# Substitutions in a minibinder against an Actinomycetota RNA methyltransferase

The target was an RNA methyltransferase from Actinomycetota, possibly a single domain of it.

Target sequence: MAYDEDLAERIRDVVGSARDTSERKMFGGLAFLFGGHMGVVVLGGGGLMIRMAPEAAAALVDDISVAPMVMQGRELDGWLRVSAAAVADEPTLGEWIDRGAGFARSLPPKKPKSATKPAK

Starting minibinder: MKKATDKERDERLEMIMGVFKEMDDDEKYDAIKAALEGMDDDDFFAAWVIFSNFANGQFDAEEREAKREALQELLSASQIDALYDLLFNQ

Predicted complex (target, then binder):
């Protein structure tokens, strides 16, 4: 198992069956997409990555439970790491999901992946 | 005959994974960024997460296979070739 399945289920309960949401399994986590863009990622060690505008993210960093996402010594612009403890409570989890979903939905639509349309 | 092409792609992925285990963090980031330039932001993020996990040195047979399968689903053959060329054909 490459991600916290219990946390993923809690997120599913929050996002429900909204038409613009989907999931993308990835190594090291499970990403939730909103309007076709990743906004929330559940990690294998517990906790979340939340996509945000960098200036909004800076206002939320506390360097305890909420920190810039750092991978291999590099800050990953536009992503926060939020600990599992910070989202233990359902209203707080919902707030973080709303932030990630809101940012993801604000991005320009992706170009549709072209598929050969079947002739009927 | 098509299996030979798939086998070659598997071998390239295995070599890439082996090199990433030994690379320092800046080299890994620069290689991924260079090889995957123009990639969709979400795909780049997913690739970055996979390659960052190689830095931990966790490489048993089951995890190795899971990483390889994830890379095959994420990367096109041309992207695998570009990364291979960057790492081995400077």

All structures and outcomes here were predicted by computation, and none was checked experimentally.

## Step 1: D42L, D43Q and L74D

These three binder substitutions were computed to be unfavorable. D42 had formed salt bridges with target R51 and K110 and a hydrogen bond to the M38 backbone, while D43 paired with target R24, which L74 only grazed. The variant could not be placed reliably, plausibly because helix 3 had lost acids facing a basic surface.

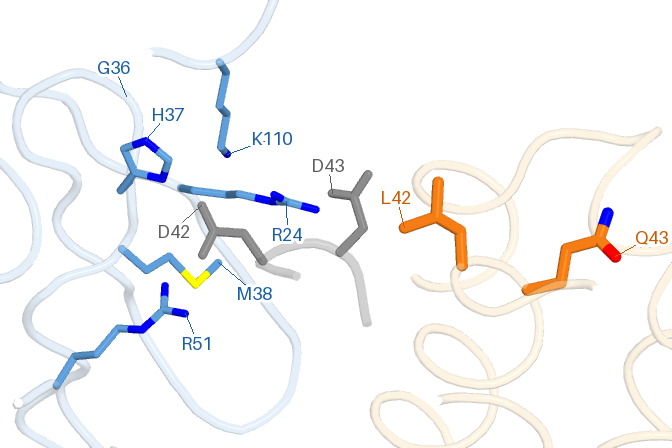
D42L and D43Q overlaid on the earlier pose near target R24, R51 and K110, with old side chains gray, new ones orange and target residues blue. Each close-up shows one of several predicted models, with close polar atoms joined by dashes; the description keeps to bonds found in a majority of the models.

## Step 2: A46G

Glycine at binder position 46 was computed to be unfavorable and left the binding mode uncertain. The alanine had only brushed target R24 and M26, so the contacts explained little. Glycine's flexibility may have loosened helix 3.

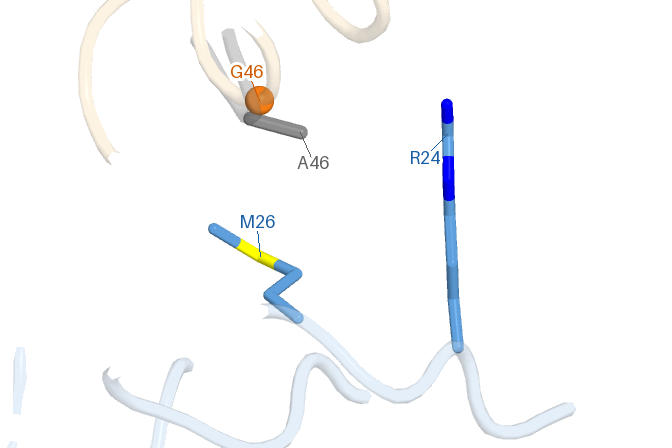
A46G beside target R24 and M26.

## Step 3: D41N and D42A

The pair was computed to be unfavorable, and no dependable complex emerged. Binder D41 had made only marginal contact with target R51, whereas D42 was paired with R51 and K110. Neutralizing both probably spoiled the charge match, although their shares could not be separated.

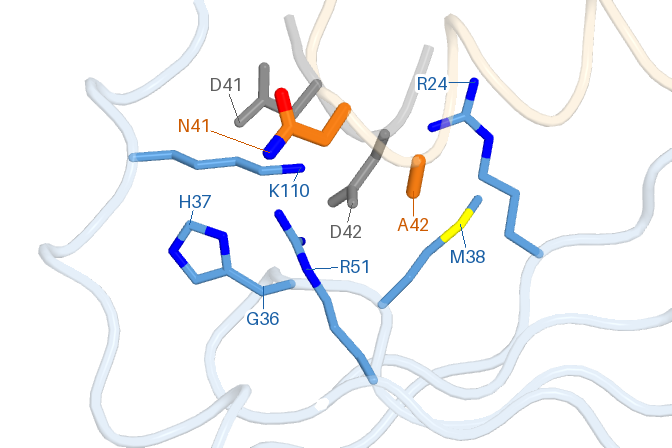
D41N and D42A overlaid on the earlier pose near target M38, R51 and K110.

## Step 4: D42L and W48I

This combination was also computed to be unfavorable, with no settled placement. Leucine could not reproduce the salt bridges of binder D42, and isoleucine offered less surface than W48, which had rested on target M71, Q72 and L76. Either change could have been responsible.

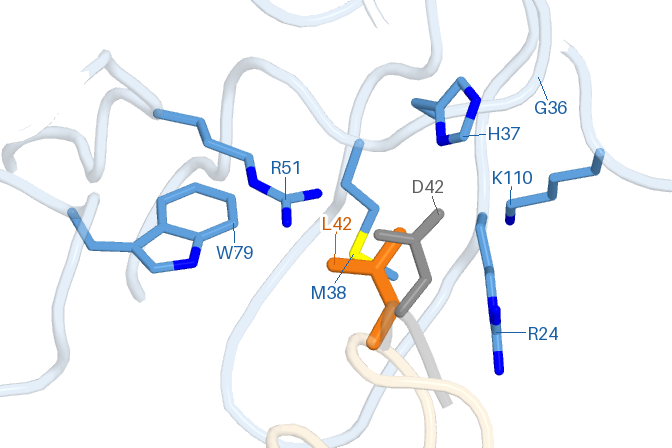
D42L overlaid on the earlier pose near target M38, R51 and K110.

## Step 5: D42E, S52H and K67M

Together these were computed to be unfavorable, and the docking became uncertain. Glutamate kept the charge of binder D42 but lengthened its reach, perhaps misaligning it with target M38, R51 and K110. However, histidine also added bulk where S52 had skimmed target M71 and Q72, and methionine replaced a lysine lying against target F27.

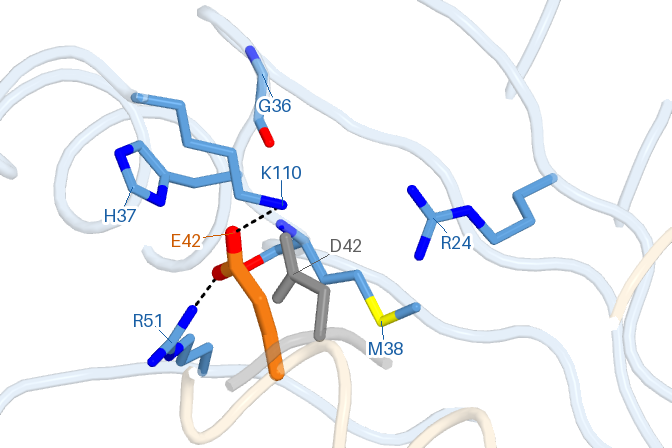
D42E near target M38, R51 and K110.

## Step 6: F45Y and K67I

An unfavorable effect was computed for this pair, which gave no trustworthy arrangement. Binder F45 had nestled among target M26, M38, V41, M49, L76 and W79, a greasy site where a hydroxyl might be costly to bury. The branched isoleucine could also have fitted target F27 less well than K67 had.

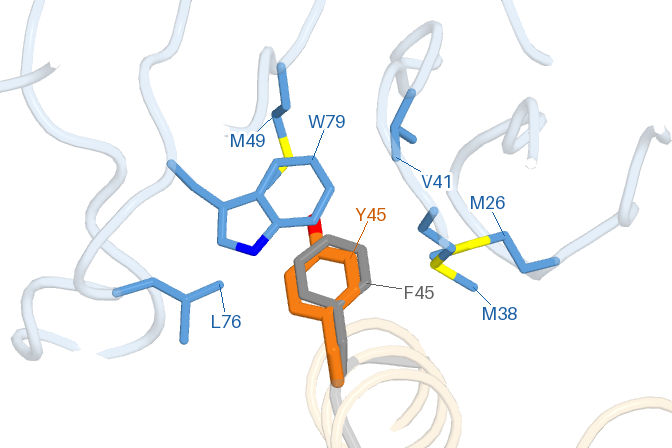
F45Y among target M26, V41, L76 and W79.

## Step 7: D43G and A46L

These substitutions were computed to be unfavorable and left the binder's position unresolved. Glycine removed the acid that had paired with target R24 and may have weakened the helix. Leucine added nonpolar bulk beside that same arginine, where A46 had made little contact.

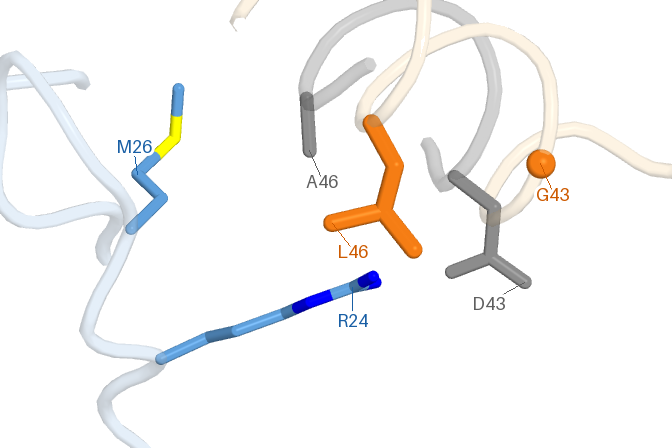
D43G and A46L overlaid on the earlier pose beside target R24 and M26.

## Step 8: Y29E and F45I

Replacing both aromatics was computed to be unfavorable, again without a reliable complex. Binder Y29 had leaned on target R74, and any attraction between glutamate and that arginine was evidently insufficient. Isoleucine probably filled the F45 pocket less completely. The starting sequence remained the best design so far.

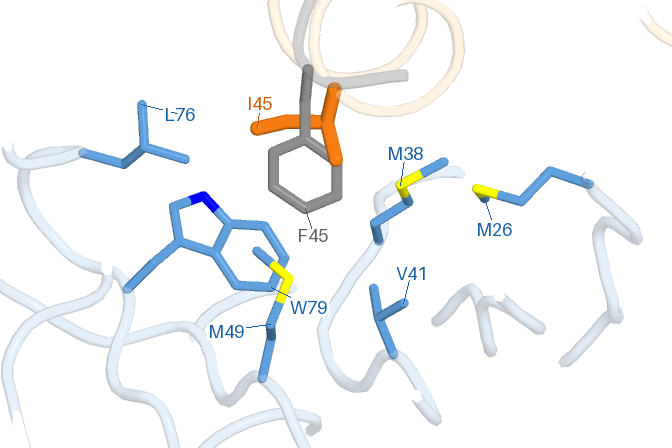
F45I among target M26, V41, L76 and W79.

## Step 9: Y29F, W48M and K67Y

This set was computed to be favorable and became the best design so far. Binder F29 kept the tyrosine's contact with target R74 and added Q72. M48 retained only M71 of the tryptophan's target partners, while Y67 took over the lysine's place against target F27. Binder F45 lost touch with target M38.

An aromatic neighbor may have suited F27, and flexible methionine may have let helix 2 settle against Q72, but no substitution was tested alone.

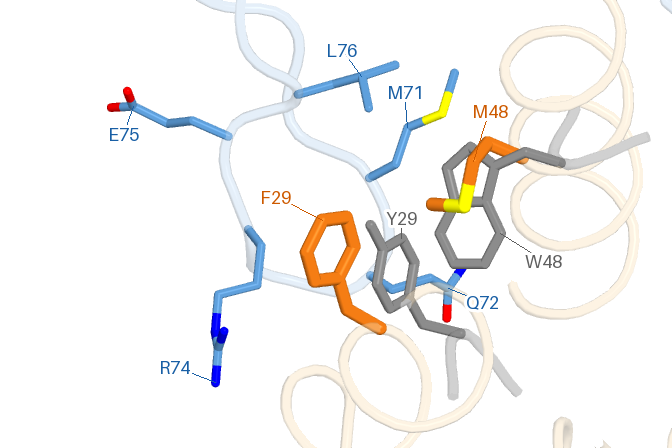
Y29F and W48M near target M71, Q72, R74 and L76.

## Step 10: N53S and L74Y

The pair was computed to be strongly unfavorable, with no convincing placement. Binder N53 had only lightly touched target G28, and L74 had only grazed target R24, so these contacts did not explain the large loss. The binder's own packing may have suffered.

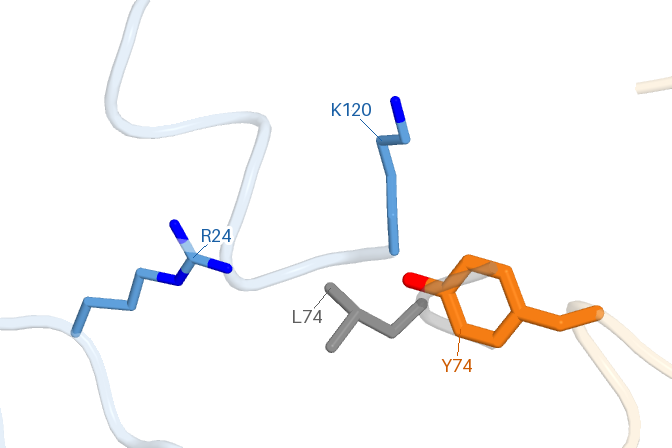
L74Y overlaid on the earlier pose, with target R24 and K120.

## Step 11: M48Y, I50E and A55G

These three were computed to be strongly unfavorable, and the binding mode was left undetermined. Tyrosine enlarged the binder side chain resting on target M71, glutamate put a charge where I50 had met target F27, and glycine replaced an alanine just reaching target Q72. Poorer nonpolar packing and a floppier helix were both plausible causes.

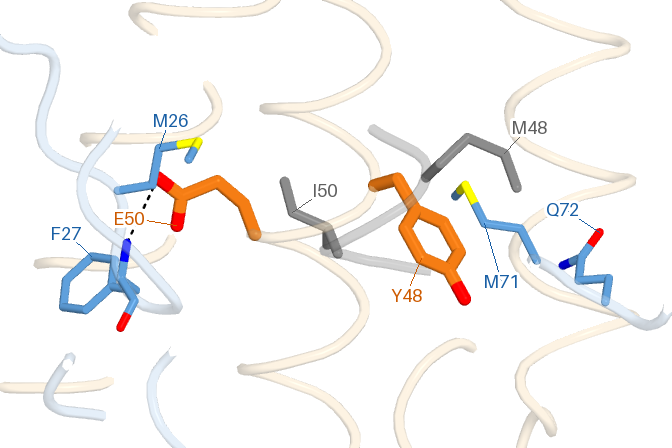
M48Y and I50E near target M26, F27, M71 and Q72.

## Step 12: D26T

This substitution was computed to be essentially neutral and was not kept. Binder D26 had formed a salt bridge with target R74, whereas threonine only brushed Q72 and R74. That bridge therefore seemed dispensable.

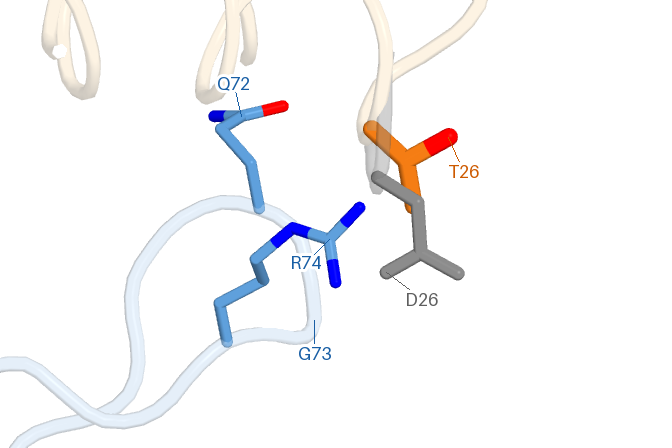
D26T beside target Q72, G73 and R74.

## Step 13: A46F

Phenylalanine here was computed to be unfavorable, although it lay against target R24 and M26, which alanine had scarcely reached. Binder F45 regained target M38, but S52 lost target M71. The ring may have shifted helix 3, and it offered no charge to match the arginine.

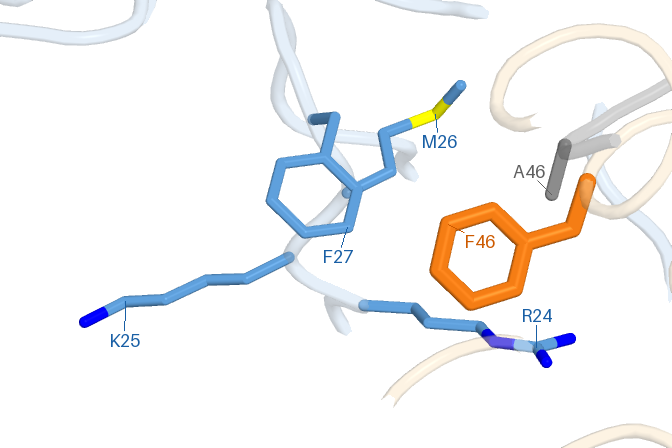
A46F beside target R24, M26 and F27.

## Step 14: D26T and K28R

The combination was computed to be favorable, and both were carried forward. Binder T26 gave up the aspartate's salt bridge but sat against target G73 and R74. R28 lay along target Q72 and hydrogen-bonded to it, where lysine had hardly made contact. Binder F29 also gained target L76, and V49 gained target L43.

Since D26T alone had been neutral, the gain probably came from arginine's longer reach and extra hydrogen-bond donors, possibly helped by the threonine.

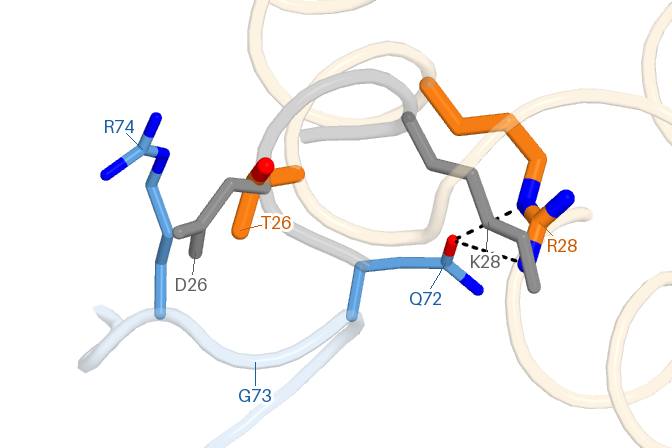
D26T and K28R beside target Q72, G73 and R74.

## Step 15: I50E and L74A

A strongly unfavorable effect was computed for this pair. Binder E50 stayed against target F27, bonded to its backbone and reached M26, while A74 lost the leucine's faint contact with target R24. Other contacts appeared, including binder D43 with target K113, and binder N53 and F59 with target F27.

Yet binder F45 lost target M26, V49 lost L43, and T26 lost R74. The new polar contacts may have pulled the binder off its hydrophobic seat, though L74A could also have disturbed the fold.

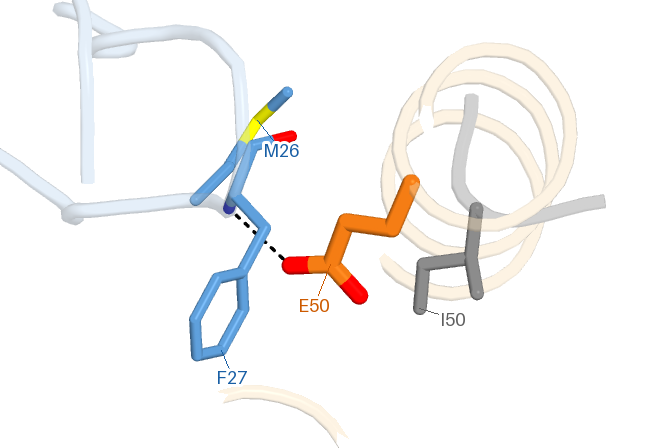
I50E beside target M26 and F27.

## Step 16: F45Q

On its own, this substitution was computed to be strongly unfavorable, leaving no credible complex. Binder F45 had been surrounded by target M26, V41, M69, L76 and W79. A flexible, polar amide was presumably a poor replacement for the ring, and this step gave the clearest evidence for F45 as an anchor.

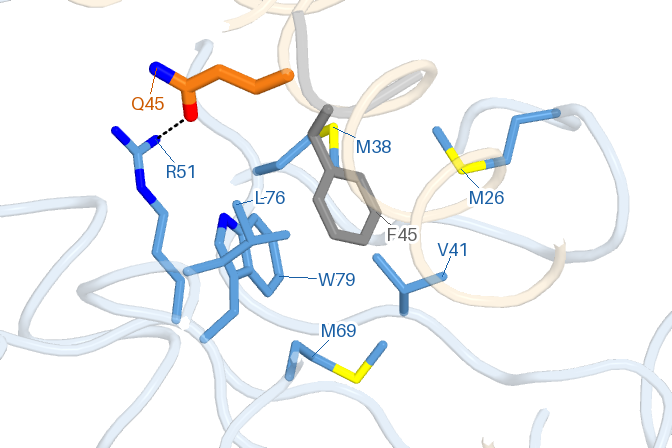
F45Q among target M26, V41, M69, L76 and W79.

## Step 17: D30E and D42N

These conservative changes were computed to be unfavorable. Binder E30 preserved the salt bridge to target R74. N42 kept the hydrogen bond to the target's M38 backbone and added one to G36, but lost the H37 contact and the bridges to R51 and K110.

Binder D41 picked up target K110, while F29 lost target L76 and V49 lost L43. The missing charge at 42 was the likelier cause, though it was not isolated.

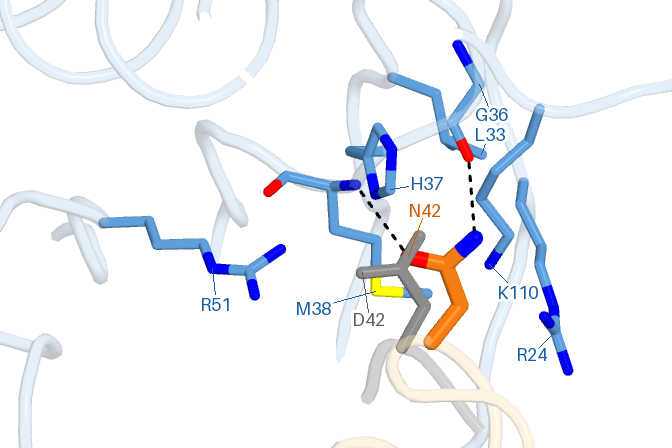
D42N near target G36, M38, R51 and K110.

## Step 18: A46E

Glutamate at binder position 46 was computed to be favorable and was kept. It preserved alanine's contact with target M26, added a salt bridge to R24 and hydrogen-bonded to the F27 backbone. Unlike glycine, leucine or phenylalanine, it could serve both the nonpolar and polar groups here, which probably explained the gain.

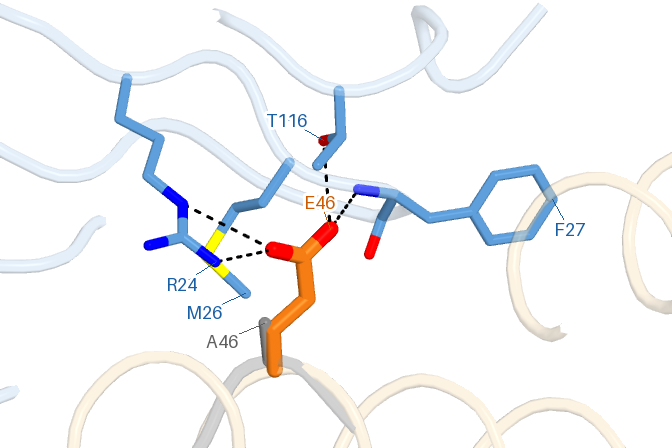
A46E beside target R24, M26 and F27.

## The final design

The overall best design carried D26T, K28R, Y29F, A46E, W48M and K67Y. It was computed to be far more favorable than the start, with a confidently predicted interface.

Final sequence: MKKATDKERDERLEMIMGVFKEMDDTERFDAIKAALEGMDDDDFFEAMVIFSNFANGQFDAEEREAYREALQELLSASQIDALYDLLFNQ

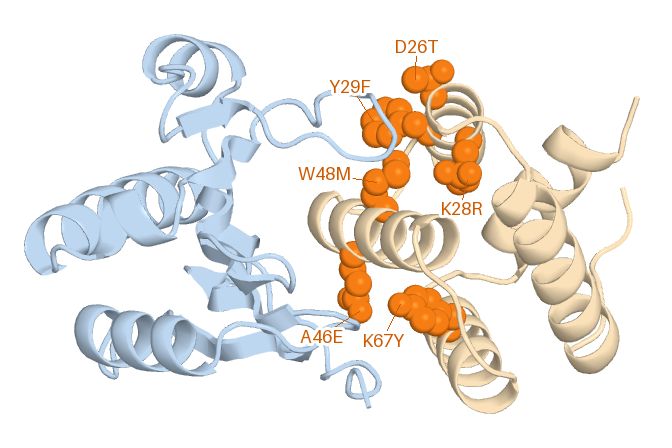
The final complex, with the target pale blue, the binder pale orange and side chains differing from the start as orange spheres.

## What this target wants from a binder

The predictions favored a hydrophobic center on binder helix 3, with phenylalanine at 45 in the pocket lined by target M26, V41, L76 and W79, and M48 and V49 against target M71. Binder I50 and Y67 provided nonpolar surface for target F27.

Beside that center, they favored acids: binder D42 facing target R51 and K110, and D43 and E46 facing target R24. On helix 2, the preferred design had R28 bonded to target Q72 and F29 against Q72, R74 and L76, while position 26 did not need a charge.

The predictions argued against glutamine at binder position 45 and against glycine or phenylalanine at 46. Every variant replacing D42, D43, I50 or L74 also fared worse, although always alongside other substitutions. Extra contacts alone did not ensure a predicted gain, particularly when existing packing or salt bridges were lost.